User: The target is the nitrogen fixation protein NifQ from Pseudomonadota.

Target sequence: MSSTAPISDSVTSCHCRLIGAAAHRNDAVESVLARIIASWAYGQSVLPEWLGLGELEFHRMLHHHFPIIQPQSLLGYDHAPMCENNEEMDDLRKLLLNNRSQRSRSEHWLVEILIYGCLGKDHLWQDLGLWSRPDLSKLMADHFTPLYELNSKNMKWKKFLYKRLCETEGIYTCRAPSCEACADYSVCFGPED

Starting minibinder sequence: MEIDPKFTKSVRRLIRMLRRRGRVDYPQLERLLAKAFDSDASEEIAERNRRKLLQFLLDQLDQ

The predicted pose of the binder on its target:
């Protein structure tokens, strides 16, 4: 789990069924959704019931992207309930919505899924049920390109997102204009862009 | 001096995230909180202390 774990045969088989059922050949959003859904269906992520989309939007997403999949084939695992919306989730939602690539209308579903991943305990790619860190980097590059480009130092994604929230609120980006700030920065603050 | 409500919101949000992870250096956090919210500090010292607190909280997300 922590670094790499083998992908189970069940997850791999589910992923193959999803890819085979994909409505759009070689669609980047369907590729990443298939991995997330397969892991989720077998309890290999932190994502709650309905991927965090709610029942209606979950079925809409499946019908749009994987129209021949029977939803019941994905619903055997007993997921945790969705949590009540809160200010942290609203802050993340605003950040993610404002930084969509607008490359796919499905990006609004990815926003909700990413929010729930951010509430997990581990690296974001693990909490989403992706299979590697490059999977998450590709998701961000394809669908949240402004954030991907801003994370030029390849910071861990949860740290980057929460740092970005502070920056957009005007709290963290204040660089001191004096010589004292330079001395303090080297002693008190680690490297920052 | 007045504490910016946005700063307090940011700190609360980060602490909430760190509580979910369950690995918090509480003695260090309490020292940094006390300094960041010290109403008697000069503006220069207060700003420095606020930056230290935010950096500490963000660094905890690296594990």
């Amino acid at each position: 789990m922590s670094s790499t774990a083998p992908i189970s045969d069940s997850v791999t088989s589910c992923h193959c069924r999803l890819i085979g059922a994909a409505a759009h050949r070689n669609d980047a959003v369907e590729s990443v959704l298939a991995r997330i859904i397969a892991s989720w269906a077998y309890g290999q992520s932190v994502l709650p019931e309905w991927l965090g989309l709610g029942e209606l939007e979950f079925h809409r997403m499946l019908h749009h992207h994987f129209p021949i999949i029977q939803p019941q084939s994905l619903l055997g695992y007993d997921h945790a309930p969705m949590c009540e919306n809160n200010e942290e989730m609203d802050d993340l939602r605003k950040l993610l919505l404002n930084n969509r690539s607008q490359r796919s209308r499905s990006e609004h579903w990815l926003v909700e899924i990413l929010i729930y991943g951010c509430l997990g305990k581990d690296h974001l790619w693990q909490d989403l049920g992706l299979w590697s860190r490059p999977d998450l980097s590709k998701l961000m590059a394809d669908h949240f390109t402004p954030l991907y480009e801003l994370n030029s130092k390849n910071m861990k994604w949860k740290k980057f997102l929460y740092k970005r929230l502070c920056e957009t609120e005007g709290i963290y980006t204040c660089r001191a204009p004096s010589c004292e700030a330079c001395a303090d920065y080297s002693v008190c603050f680690g490297p920052e862009d | 001096m007045e504490i910016d409500p946005k700063f307090t919101k940011s700190v609360r949000r980060l602490i909430r995230m760190l509580r979910r992870r369950g690995r918090v250096d509480y003695p260090q956090l309490e020292r940094l909180l006390a300094k960041a919210f010290d109403s008697d500090a000069s503006e220069e010292i207060a700003e420095r202390n606020r930056r230290k607190l935010l950096q500490f909280l963000l660094d905890q997300l690296d594990q």

Model: All structures and binding effects here are computed, and none has been tested experimentally.

User: What impact do p.Arg20Ala and p.Glu44Ala together have on binding?

Model: Predicted binding decreases, so the starting sequence remains the working design. The binder's Arg20, on helix 1, forms a salt bridge with target Glu88 and hydrogen-bonds to the backbone of target Leu119. Alanine can do neither. Position 44, on helix 3, has no lasting target contact either way, so losing Arg20 is the likelier cause, though this pair cannot establish that.

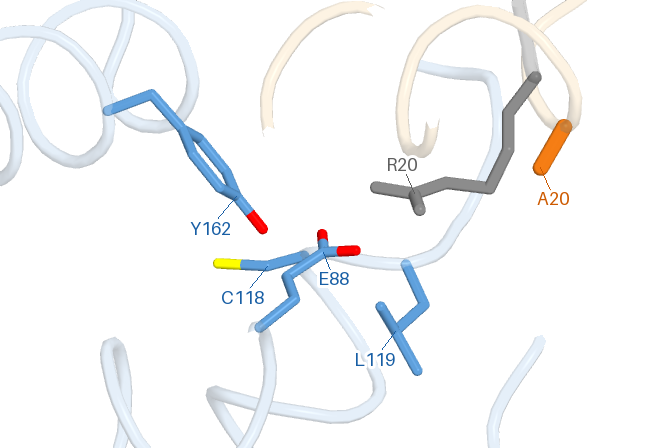
The p.Arg20Ala site near target Glu88, Leu119 and Tyr162, with the old side chain gray, the new one orange and target residues blue. Dashes in these pictures mark polar contacts in a single prediction; a bond that most other predictions lack is treated as absent in the text.

User: Assume p.Leu54Phe is introduced. Is binding predicted to drop?

Model: Yes, sharply, and the substitution is discarded. The binder's Leu54, on helix 3, rests against target Ile171 and Tyr172. A rigid ring may fit poorly there, but the mutant has no reliable modeled placement to examine.

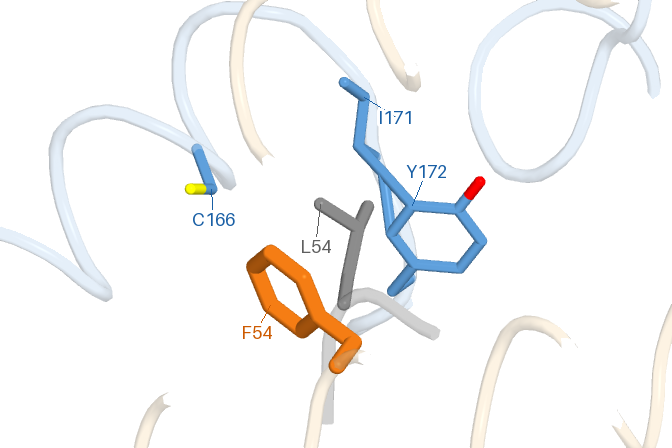
The p.Leu54Phe site with target Cys166, Ile171 and Tyr172.

User: I need a binder at least as good as the working design. Does p.Leu61Met clear that bar?

Model: Yes, it is predicted to surpass it and becomes the working design. On helix 3, Met61 keeps leucine's contacts with target Lys159 and Tyr162 and also reaches Lys158. Its longer, flexible side chain plausibly settles better along the lysines' hydrocarbon stems.

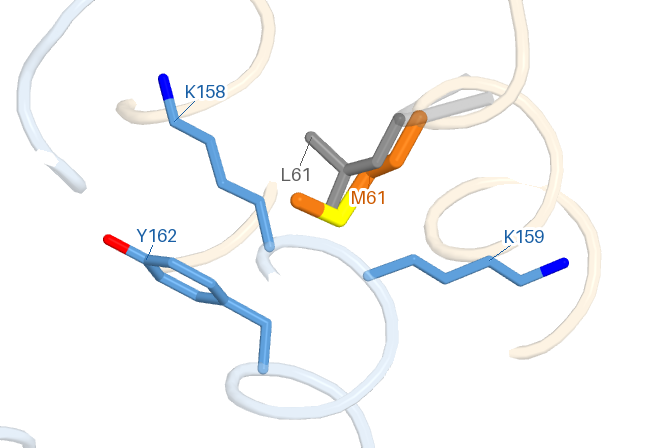
The p.Leu61Met site with target Lys158, Lys159 and Tyr162.

User: Does p.Arg13Gln improve or worsen binding?

Model: It greatly worsens predicted binding and is dropped. The binder's Arg13, on helix 1, lies against target Glu88, Tyr162 and Leu165 and forms salt bridges with Asp91 and Glu169. Shorter, neutral glutamine cannot supply that charge pairing, a likely cause, although the mutant's position on the target is uncertain.

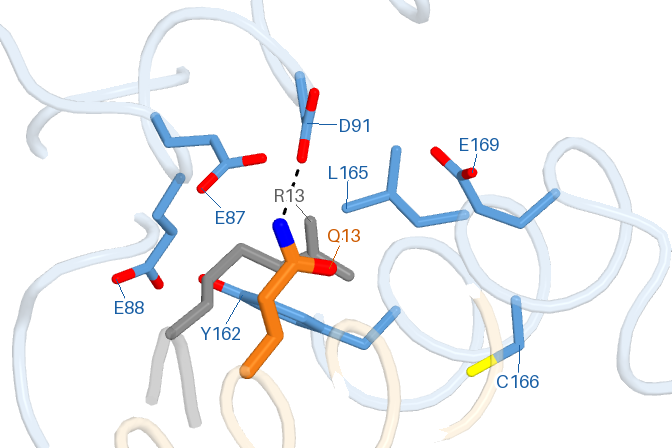
The p.Arg13Gln site with target Glu88, Asp91, Tyr162, Leu165 and Glu169.

User: Sort p.Arg20Ala alone: stronger binder, weaker binder or no change?

Model: A much weaker binder, by prediction, so Arg20 stays. Its links to target Glu88 and Leu119 disappear, as does a hydrogen bond to Tyr162 present in this design. Alanine only grazes target Lys121, and the binder shifts, suggesting that arginine's reach and polar tip anchor the helix.

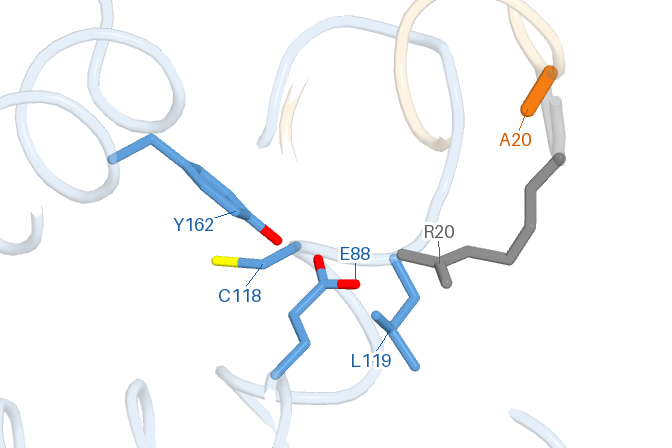
The p.Arg20Ala site with target Glu88, Cys118, Leu119 and Tyr162.

User: How does p.Arg21Lys affect binding strength?

Model: Predicted strength is essentially unaffected, and the working design stands. On helix 1, the binder's Arg21 touches target Lys121 and hydrogen-bonds to its backbone, whereas lysine hardly reaches it. That bond apparently contributes little.

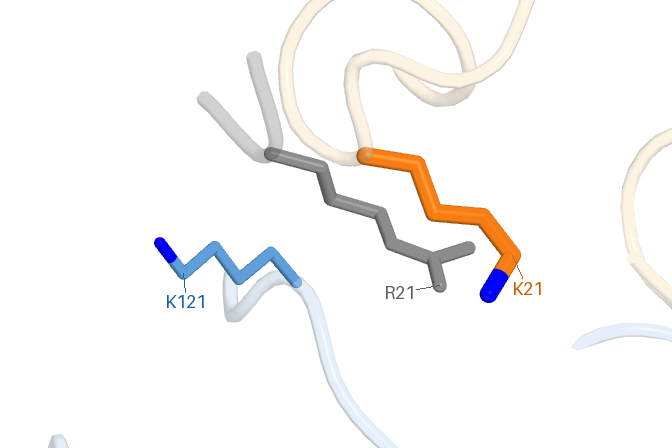
The p.Arg21Lys site with target Lys121.

User: Suppose p.Leu54Phe is introduced now that Met61 is present. Is binding expected to drop?

Model: Yes, it is expected to drop, so Leu54 remains. The ring keeps leucine's contacts with target Ile171 and Tyr172 and adds Cys166. The contacts alone do not explain the decline.

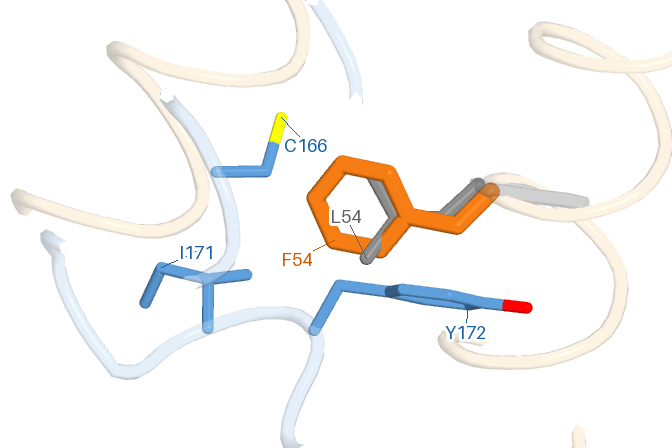
The p.Leu54Phe site with target Cys166, Ile171 and Tyr172, the old binder overlaid on the new pose.

User: Does p.Arg13Met at least match the working design?

Model: No, it is predicted to fall far short and is set aside. Methionine still touches target Tyr162 and Leu165 but loses the salt bridges to Asp91 and Glu169. The binder moves, and its Ser10 loses a hydrogen bond to target Glu169. Nonpolar packing seems insufficient beside these acids.

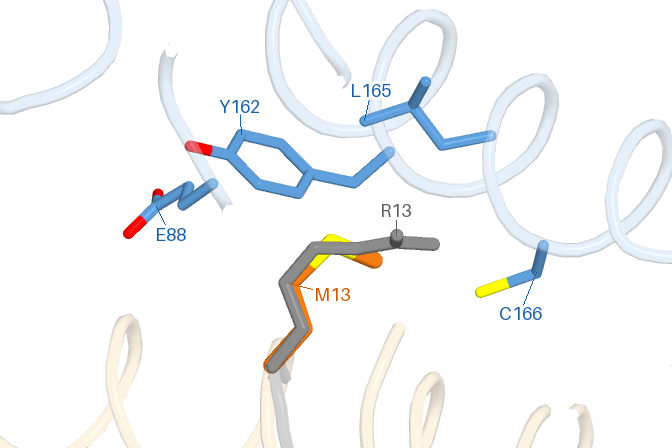
The p.Arg13Met site with target Glu88, Tyr162, Leu165 and Cys166, the old binder overlaid on the new pose.

User: Do p.Phe7Tyr and p.Asp62His together help or hurt?

Model: They hurt predicted binding badly, and neither is kept. On helix 1, the binder's Phe7 only brushes target Ile171, and tyrosine makes no persistent contact. On helix 3, Asp62 has a salt bridge to target Lys159 and a backbone hydrogen bond to Lys156; histidine merely touches Lys156. Removing an acid beside lysines could be costly, but neither substitution is tested alone.

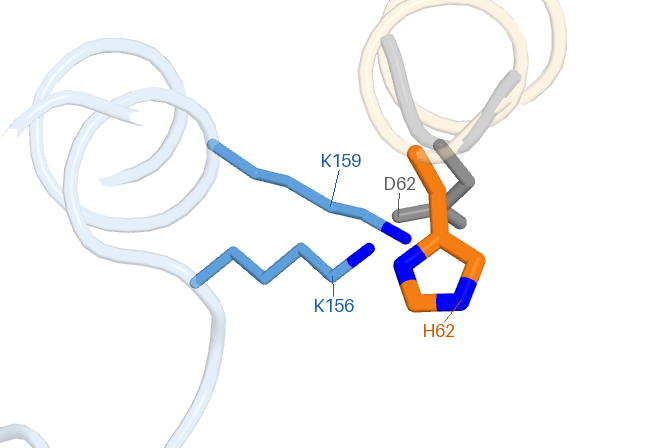
The p.Asp62His site with target Lys156 and Lys159.

User: Where does p.Leu58Phe belong: stronger, weaker or unchanged?

Model: It is a stronger binder in the predictions and joins the working design. On helix 3, Leu58 touches target Lys163 and Tyr172. Phenylalanine keeps Lys163 and trades Tyr172 for Lys159, Tyr162, Cys166 and Thr173. The broader ring probably fills this surface better, outweighing losses such as the salt bridge from binder Asp59 to target Lys159.

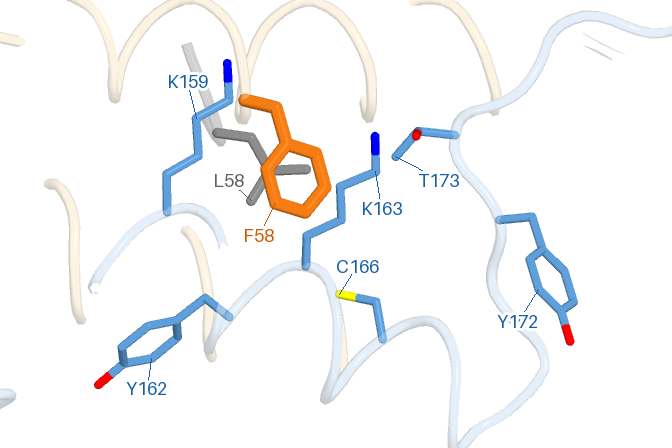
The p.Leu58Phe site with target Lys159, Tyr162, Lys163, Cys166, Tyr172 and Thr173.

User: What is the impact of p.Gln63Lys?

Model: Modeled binding stays about level, and the substitution is not adopted. Neither side chain at the binder's last position engages the target consistently, so the added charge has no evident partner.

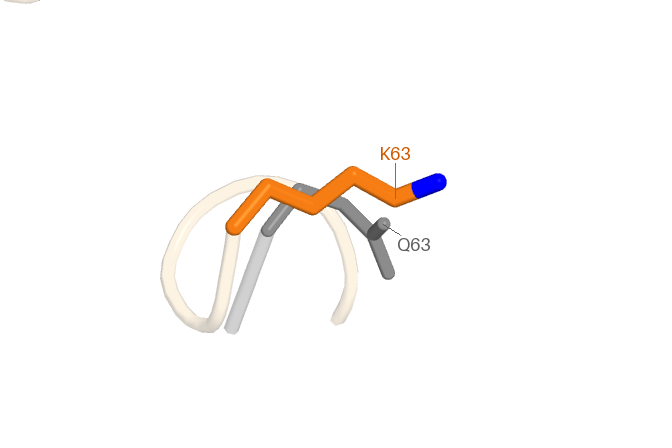
The p.Gln63Lys site, with no target residue close enough to draw.

User: If p.Arg13Met is introduced alongside Phe58, is binding predicted to drop?

Model: Yes, and Arg13 is retained. Methionine again keeps target Tyr162 and Leu165 while forfeiting the salt bridges to Asp91 and Glu169, and the binder shifts. This supports a need for positive charge here.

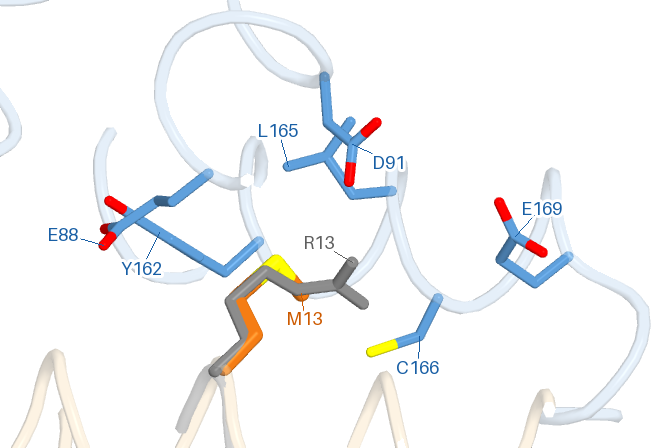
The p.Arg13Met site with target Glu88, Asp91, Tyr162, Leu165 and Glu169.

User: Is the mutant with p.Arg21Gln and p.Arg51Gln at least as good as the working design?

Model: Yes, it is predicted to be better, and both substitutions carry forward. Gln21 touches target Lys121 as arginine does. On helix 3, Gln51 preserves the hydrogen bonds to the backbone of target Tyr172 and Cys174, and rests against Thr173 and Cys174 instead of Arg175. Less positive charge near target Lys121 and Arg175 may ease repulsion, but the credit cannot be assigned to either substitution.

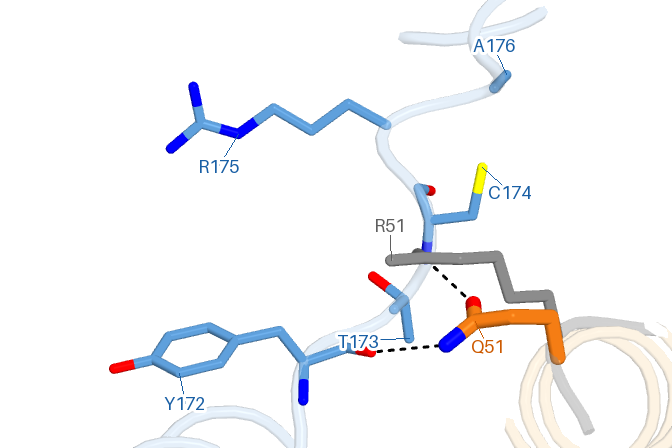
The p.Arg51Gln site with target Tyr172, Thr173, Cys174 and Arg175.

User: On this background, does p.Leu54Phe improve or worsen binding?

Model: It worsens predicted binding, so leucine stays. The ring adds target Tyr172 to the existing Ile171 contact, but binder Gln51 loses its hydrogen bond to the Tyr172 backbone, and binder Lys6 and Lys9 no longer rest against target Glu169. The extra bulk may disturb the surrounding fit.

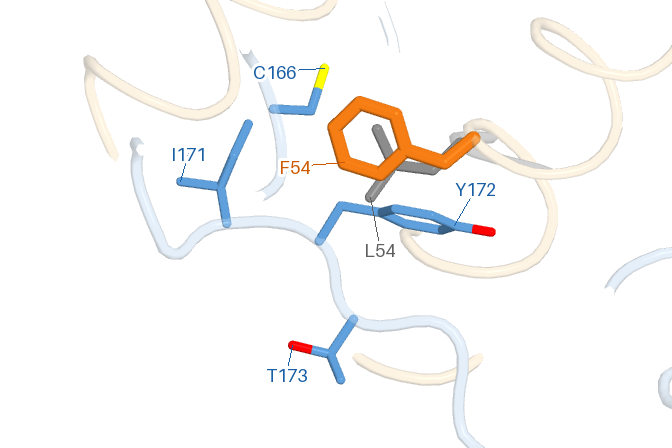
The p.Leu54Phe site with target Cys166, Ile171, Tyr172 and Thr173.

User: Sort p.Arg13Met with p.Met17Val: stronger, weaker or unchanged?

Model: The mutant is predicted to be weaker, and neither substitution is kept. Met13 preserves contact with target Glu88, Tyr162 and Leu165 but loses the Asp91 salt bridge. Val17, also on helix 1, touches target Tyr162 as methionine does. The binder shifts, and its Lys9 separates from target Glu169. This echoes the earlier Arg13 substitutions, leaving valine's own effect unknown.

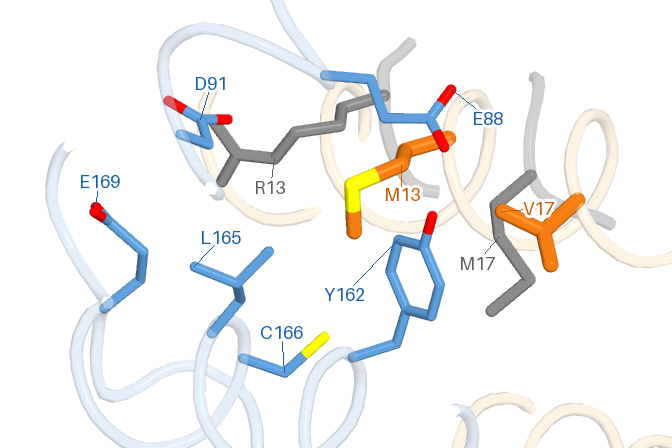
The p.Arg13Met and p.Met17Val sites with target Glu88, Asp91, Tyr162, Leu165 and Glu169.

User: Which design is best overall, and what does this target want?

Model: The best carries p.Arg21Gln, p.Arg51Gln, p.Leu58Phe and p.Leu61Met. It is predicted to bind far better than the start, with a confidently modeled interface.

Final sequence: MEIDPKFTKSVRRLIRMLRRQGRVDYPQLERLLAKAFDSDASEEIAERNRQKLLQFLFDQMDQ

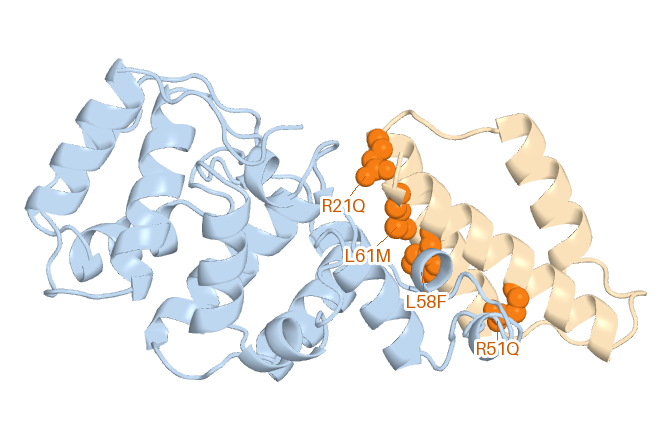
The final complex, with the target pale blue, the binder pale orange and side chains differing from the start as orange spheres.

On helix 1, the predictions favor long, positive side chains facing the target's acids: Arg13 for Asp91, and Arg20 for Glu88 and the Leu119 backbone. Binder Lys9 and Arg16 add salt bridges, and Leu14 and Met17 cover target Tyr162, though none of these is varied alone.

On helix 3, they favor leucine at 54 against target Ile171, an aromatic ring at 58 against Lys159, Lys163 and Thr173, and flexible methionine at 61 along Lys159. An acid at 62 appears well suited to that same lysine. Neutral glutamines at binder positions 21 and 51 are favored as a pair.

The predictions argue against removing Arg13 or Arg20, placing phenylalanine at 54 despite its added contacts, or combining p.Phe7Tyr with p.Asp62His.